Changing a minibinder against a bacterial PEP-CTERM protein

The target is a bacterial PEP-CTERM protein-sorting domain-containing protein: MKAKQAFAAIALAGACATSQAWADIVWNWSYSGTGIQASGTLTTEDADADGFHLITAISGARNGDQITGLYPTGSAIPGNEPFALDNLIRFGPQGQITVHGFGFTTAAGGYANPFYADFFNPAIYMEVFTTAASYEELPITFTASVVPEPASILLLLAALGAAGWAGAGRRRGEHTPA

The starting design is a 69-residue minibinder: DEEEEMLEQARALFERLRREAETADAEHKAFIKGRLENMLKQLEKDGDLGNPEVQELIDSIEDLIEELD

Predicted complex (target, then binder):
Amino acid sequence: MKAKQAFAAIALAGACATSQAWADIVWNWSYSGTGIQASGTLTTEDADADGFHLITAISGARNGDQITGLYPTGSAIPGNEPFALDNLIRFGPQGQITVHGFGFTTAAGGYANPFYADFFNPAIYMEVFTTAASYEELPITFTASVVPEPASILLLLAALGAAGWAGAGRRRGEHTPA
Amino acid sequence: DEEEEMLEQARALFERLRREAETADAEHKAFIKGRLENMLKQLEKDGDLGNPEVQELIDSIEDLIEELD
Repeated sequence: MKAKQAFAAIALAGACATSQAWADIVWNWSYSGTGIQASGTLTTEDADADGFHLITAISGARNGDQITGLYPTGSAIPGNEPFALDNLIRFGPQGQITVHGFGFTTAAGGYANPFYADFFNPAIYMEVFTTAASYEELPITFTASVVPEPASILLLLAALGAAGWAGAGRRRGEHTPA
Repeated sequence: DEEEEMLEQARALFERLRREAETADAEHKAFIKGRLENMLKQLEKDGDLGNPEVQELIDSIEDLIEELD
């Protein structure tokens, strides 16, 4: 009985570890400014050594215009050459994106590159937005936060339940006489 | 008027960049200069170059870029 209970706890812990290894991180993001409203979700890898997460996918809308894709890392959106974007985002109260920022395309033919203009004092967020016919570079307010993955929450709750149960009576007669 | 809005936006950005350049360190001056150079490119591409107000802004941007060199 003791060996079978320990084996079940180990298998559950192993399942939780494997689910962490593949999970993308989903964020809610939004920004606004004069004539600007954009929001949606984005997906990132795990953080790098500096706490930045690489954006790998984005969805949402800007001014009601649907986002069609992430702009490639290391490229400048049309009209913002040579300012290559890095598609990095982090937690924190300030500078959640870099001076290079991230980028996306829209269905109506727009290109957006929000960034953190840390060369101002105080630093502010800005957006470069271009179309074939126009160029805008305006201040914005930017926020983003991580959305917990539902499957990860369920696995975490299962792991906490198994660890609590195993820790409380694993070796001392977890086989309750009741 | 889209062209008038673009000019107002460009002027506001220029004034913010000019003010910041007064106290910026070398790294920040390089970013400011780069933003000014892109603004100049966009005005020359898409601006109404026959408009004296657009030309005045272009001249002001060019002068500031030269000061930052």

The site on the target combines strands and loops. It offers aromatic rings at Phe83, Phe119, Phe120 and Tyr135, a negative charge at Glu137, and accessible loop backbone at Gly79 and Asn121. The binder meets this surface with helices 1 and 2.

All structures and shifts in binding described here are a computational model's predictions, not experimental observations. Each variant applies its changes to the running best, which at first is the starting design.

1. What does p.Glu20Lys, a charge reversal in helix 1, do? Result: Predicted binding is far weaker. The binder's Glu20 rests against target Phe119, Phe120 and Asn121 and hydrogen-bonds to the Asn121 backbone. With lysine, the binder has no reliable placement. A lysine side chain cannot accept a hydrogen bond as glutamate can, which may be the problem.

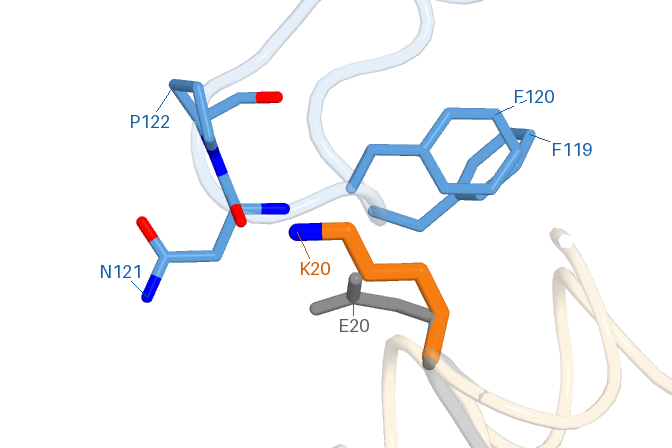
The p.Glu20Lys change overlaid on the earlier pose, with the old side chain gray, the new one orange, and target Phe119, Phe120, Asn121 and Pro122 blue. Only one of the repeated predictions is pictured each time, with dashes for its possible hydrogen bonds; the text goes by what most predictions agree on, which may be fewer bonds.

2. How does p.Phe31Gly + p.Arg35Ile fare in helix 2? Result: Computed binding goes down sharply. In the running best, Phe31 touches target Val99 and Phe119. Arg35 hydrogen-bonds to target Asn80 and Tyr135, lies against Phe83 and Phe119, and forms a salt bridge with Glu137. The variant yields no trustworthy complex. Glycine removes a ring and tends to loosen helices, while isoleucine lacks arginine's polar tip, so either change could be responsible.

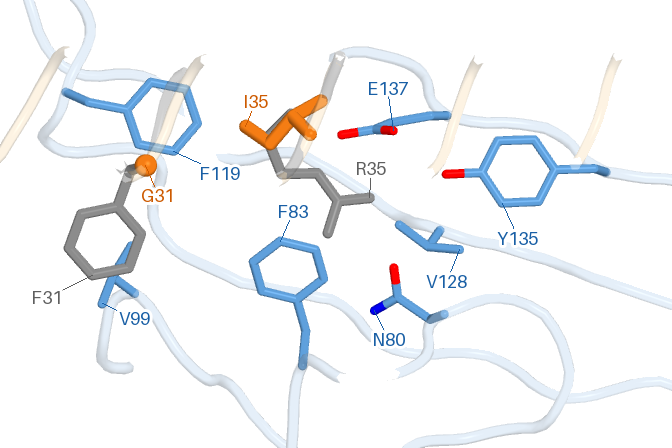
The p.Phe31Gly + p.Arg35Ile changes overlaid on the earlier pose, near target Phe83, Val99, Phe119, Tyr135 and Glu137.

3. What follows from p.Gln9Arg, early in helix 1? Result: Predicted affinity is much lower. The binder's Gln9 sits against target Leu138, whereas arginine only grazes it. A longer, charged side chain probably suits this hydrophobic neighbour poorly, though that contact alone hardly explains so large a drop.

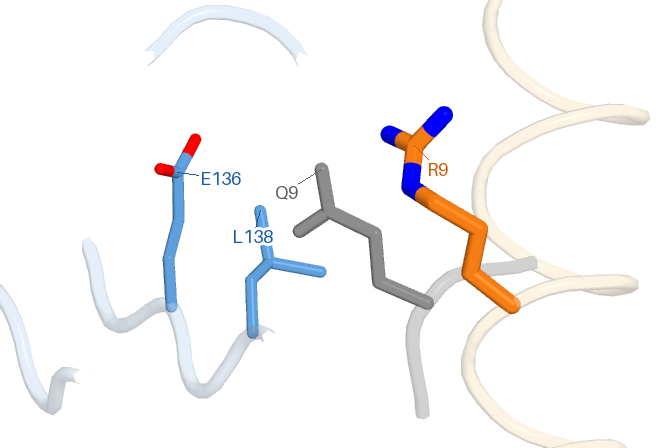
The p.Gln9Arg change beside target Glu136 and Leu138.

4. What happens when p.Glu20His puts a polar ring in helix 1? Result: Predicted affinity is about level, and the change is not kept. Histidine loses glutamate's contact with target Phe119 but retains Phe120, Asn121 and the hydrogen bond to the Asn121 backbone. This suggests that the position needs that bond more than it needs a negative charge.

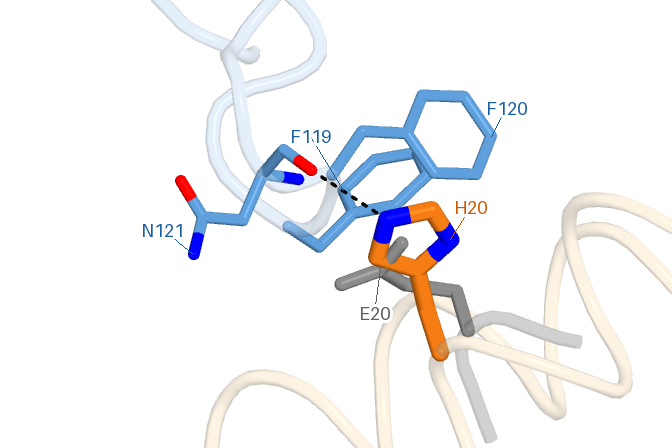
The p.Glu20His change beside target Phe119, Phe120 and Asn121.

5. How does the design respond to p.Arg16Phe in helix 1? Result: The variant is far inferior by the score. The binder's Arg16 lies along target Phe120 and Ile124. Phenylalanine might seem a natural partner for these, yet no dependable bound arrangement emerges. Perhaps a rigid ring cannot fit where a flexible chain does.

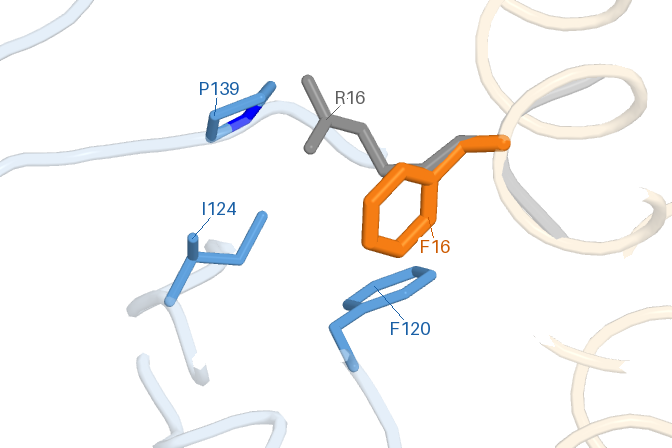
The p.Arg16Phe change overlaid on the earlier pose, with target Phe120, Ile124 and Pro139.

6. What is the effect of p.Gln42Asp, which puts a short acid in helix 2? Result: Computed binding is essentially unchanged, so glutamine stays. Aspartate still touches target Tyr135 but lacks glutamine's hydrogen bond to the Gly79 backbone. The binder's Asn38 also loses its bonds to the Gly79 backbone and Tyr135, while its Phe31 gains contact with target Phe83. The added packing may offset the lost bonds.

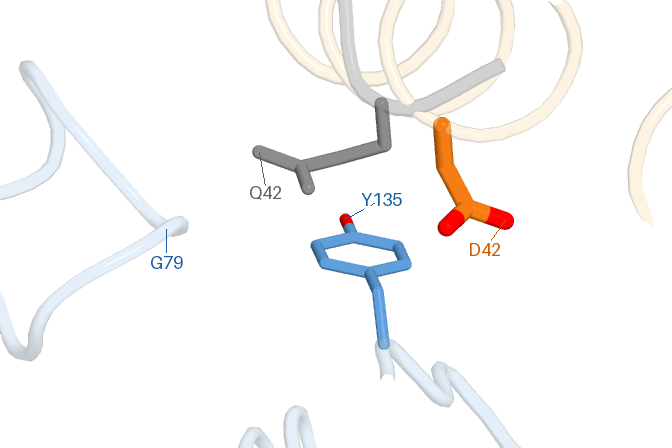
The p.Gln42Asp change beside target Gly79 and Tyr135.

7. What comes of p.Gln9Tyr + p.Arg35Asp, in helices 1 and 2? Result: Predicted affinity falls steeply. The binder cannot be placed with confidence, so whether tyrosine keeps glutamine's contact with target Leu138 is unknown. Aspartate puts a negative charge where arginine pairs with target Glu137. Repulsion is plausible, but the two changes are not separated.

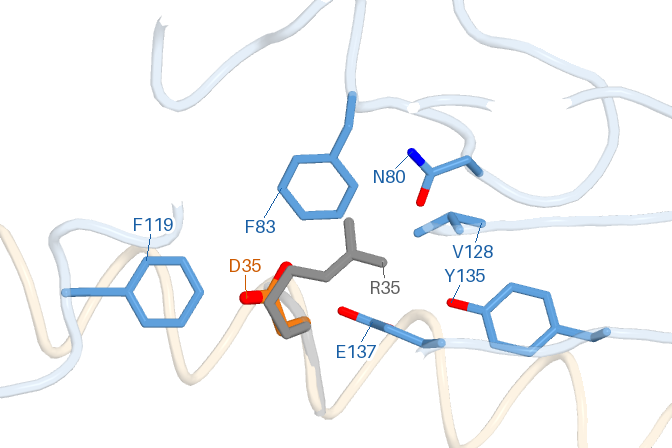
The p.Arg35Asp change overlaid on the earlier pose, among target Asn80, Phe83, Phe119, Tyr135 and Glu137.

8. What about p.Gln42Arg in helix 2? Result: Predicted binding is much weaker. Glutamine's contacts with target Gly79 and Tyr135 give way to an uncertain complex. Since the shorter aspartate is tolerated here, arginine's length or positive charge is a likelier cause than a missing hydrogen bond.

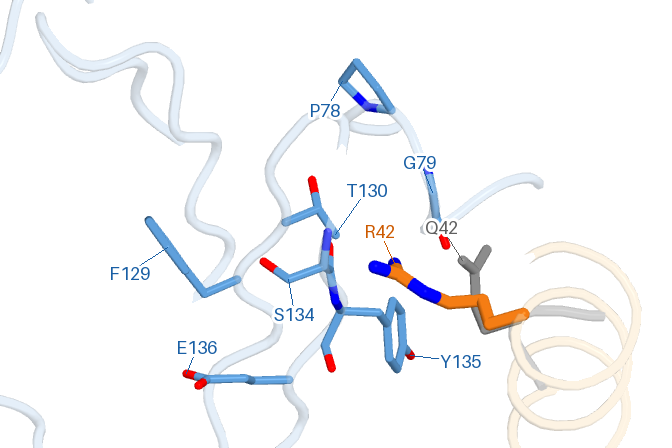
The p.Gln42Arg change overlaid on the earlier pose, near target Pro78, Gly79, Ser134 and Tyr135.

9. What does trimming a helix 1 side chain with p.Arg16Ala do? Result: Predicted affinity holds roughly steady, and arginine is retained. Alanine keeps the contact with target Phe120 and gives up Ile124. Arginine's charge and reach therefore seem dispensable, which supports poor fit as the trouble with phenylalanine.

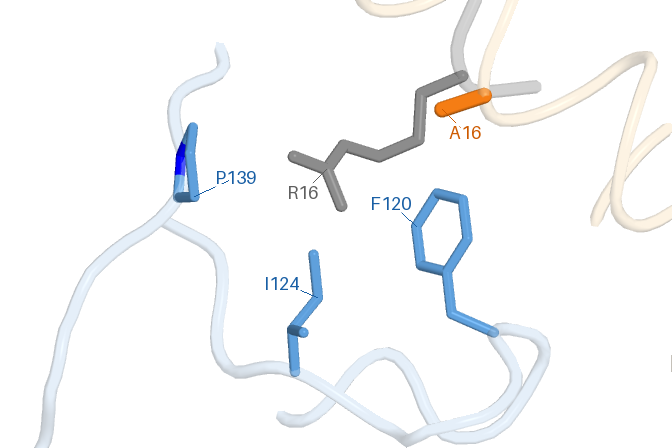
The p.Arg16Ala change with target Phe120, Ile124 and Pro139.

10. How does p.Leu17Val + p.Arg35Asn, in helices 1 and 2, compare? Result: Computed binding goes down a long way. In the running best, Leu17 leans on target Phe120 and Arg35 reaches Glu137, but the variant has no convincing bound position. Valine is shorter and less suited to helices than leucine, and asparagine lacks arginine's reach and charge. Both could contribute.

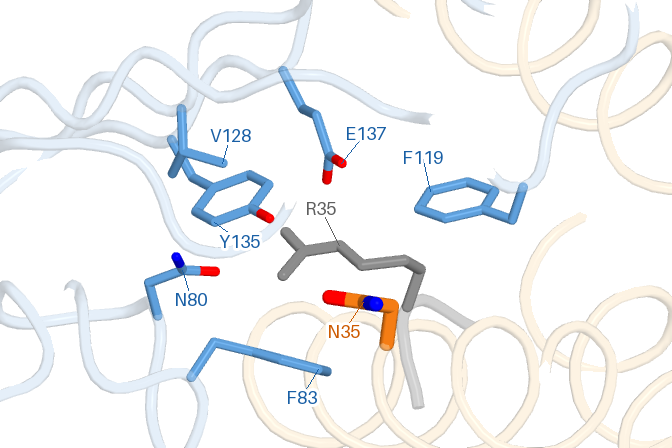
The p.Arg35Asn change overlaid on the earlier pose, with target Asn80, Phe83, Phe119, Tyr135 and Glu137.

11. What if p.Glu20Leu makes this helix 1 position hydrophobic? Result: Predicted affinity is far lower. Although glutamate's neighbours include target Phe119 and Phe120, leucine leaves the binder's placement in doubt. Like lysine, and unlike glutamate or histidine, its side chain cannot accept a hydrogen bond, which again points to the target's Asn121 backbone.

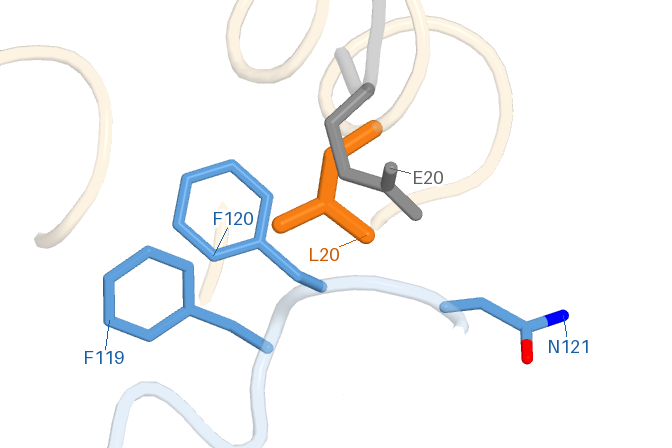
The p.Glu20Leu change beside target Phe119, Phe120 and Asn121.

12. What does p.Arg35Leu do on its own in helix 2? Result: By the score, this variant is greatly inferior. No reliable complex is predicted. Leucine could in principle touch the target's rings, but it cannot replace arginine's hydrogen bonds to Asn80 and Tyr135 or its salt bridge with Glu137. This isolated change suggests that those polar links are central.

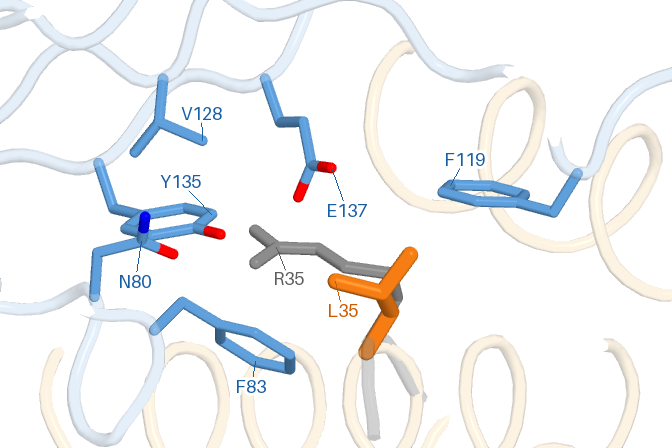
The p.Arg35Leu change overlaid on the earlier pose, near target Asn80, Phe83, Phe119, Tyr135 and Glu137.

13. Where does p.Gln9Asn + p.Arg35Tyr, in helices 1 and 2, lead? Result: Predicted binding is again far weaker. The changes shorten the amide beside target Leu138 and replace the charged partner of target Glu137 with a neutral ring. The new contacts are too uncertain to read. Variant 12 casts suspicion on losing arginine, but this pair alone cannot settle the matter.

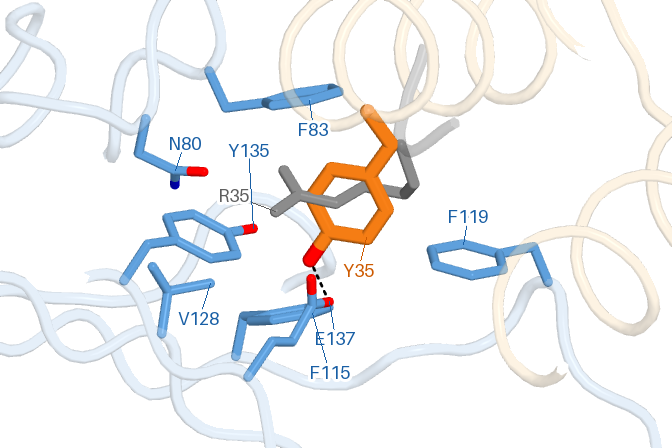
The p.Arg35Tyr change among target Asn80, Phe83, Phe115, Phe119, Tyr135 and Glu137.

14. What does p.Gln9Asn do by itself in helix 1? Result: Predicted affinity rises, and this variant becomes the running best. Asparagine touches target Leu138 just as glutamine does, so the contacts do not explain the gain, though a preference for compactness would also fit arginine's result. The loss in variant 13 now appears to come from replacing the binder's Arg35, showing how one change can mask another.

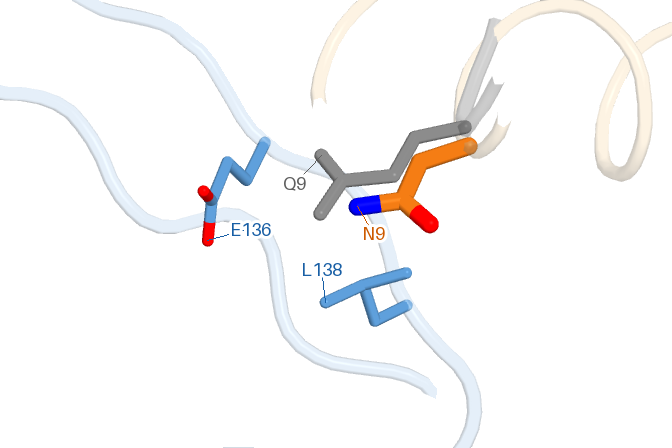
The p.Gln9Asn change beside target Glu136 and Leu138.

15. With Asn9 in place, how does p.Glu20Asn + p.Phe31Ile fare in helices 1 and 2? Result: Computed binding goes up, and both changes are carried forward. The binder's Asn20 no longer packs against target Phe119 or Asn121, but it keeps Phe120 and the hydrogen bond to the Asn121 backbone, consistent with an amide's ability to accept such a bond. Ile31 holds on to target Phe119 and lets go of Val99. No new contact accounts for the gain, and neither change can be credited alone.

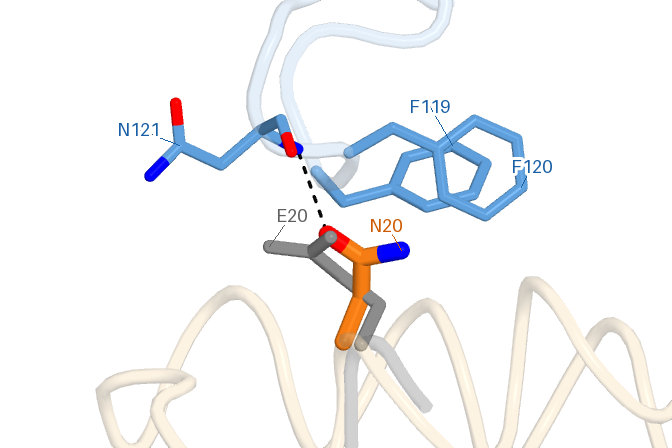
The p.Glu20Asn change with target Phe119, Phe120 and Asn121.

16. What happens with p.Lys41Arg + p.Asp46Phe, further along helix 2? Result: Predicted binding is stronger, and both changes join the running best. Lys41 only brushes target Glu81, whereas Arg41 hydrogen-bonds to its backbone. Asp46 has no lasting target contact, whereas Phe46 lies across Ala132, Ala133, Ser134 and Tyr135. Arginine's hydrogen-bond donors suit exposed backbone, and a phenyl ring can cover small residues beside a tyrosine. Both plausibly extend the interface, but their shares are unknown.

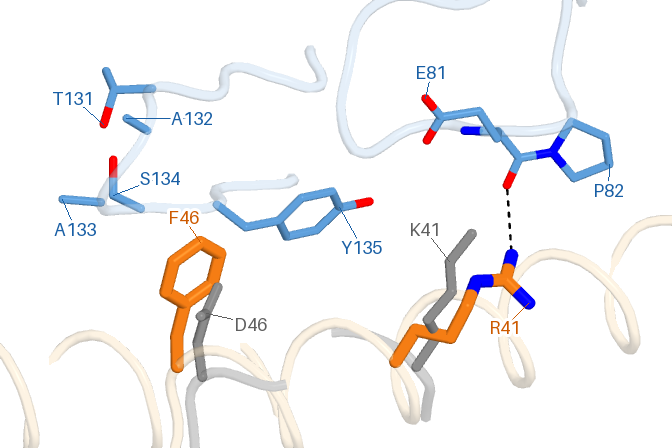
The p.Lys41Arg + p.Asp46Phe changes with target Glu81, Ala132, Ala133, Ser134 and Tyr135.

The best design overall carries p.Gln9Asn + p.Glu20Asn + p.Phe31Ile + p.Lys41Arg + p.Asp46Phe. Its predicted affinity is far higher than the starting design's, and its interface is modelled with confidence.

Its sequence is: DEEEEMLENARALFERLRRNAETADAEHKAIIKGRLENMLRQLEKFGDLGNPEVQELIDSIEDLIEELD

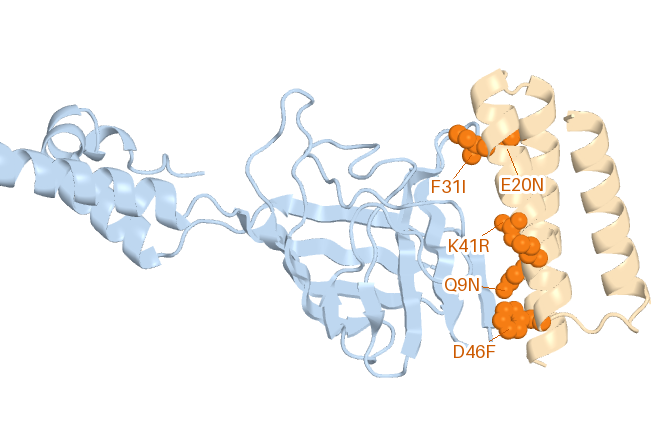
The whole final complex, with the target pale blue, the binder pale orange and side chains that differ from the start as orange spheres.

What does this target want from a binder? The predictions favor arginine at binder position 35, where it combines packing against aromatic rings with hydrogen bonds and a salt bridge to target Glu137. At position 20 they favor a polar side chain that can bond to the target's Asn121 backbone, such as asparagine, glutamate or histidine. Around these, binder Leu17 covers target Phe120, while His28, Ile31 and Ile32 gather on target Phe119.

Elsewhere, the predictions favor a compact asparagine at position 9 and, as a pair, Arg41 against the target's Glu81 backbone and Phe46 over its Ala132 to Tyr135 stretch. Position 16 accepts arginine or alanine, and position 42 accepts glutamine or aspartate. The changes to avoid, as modelled, are replacing Arg35, placing lysine or leucine at 20, placing phenylalanine at 16, and placing arginine at 9 or 42.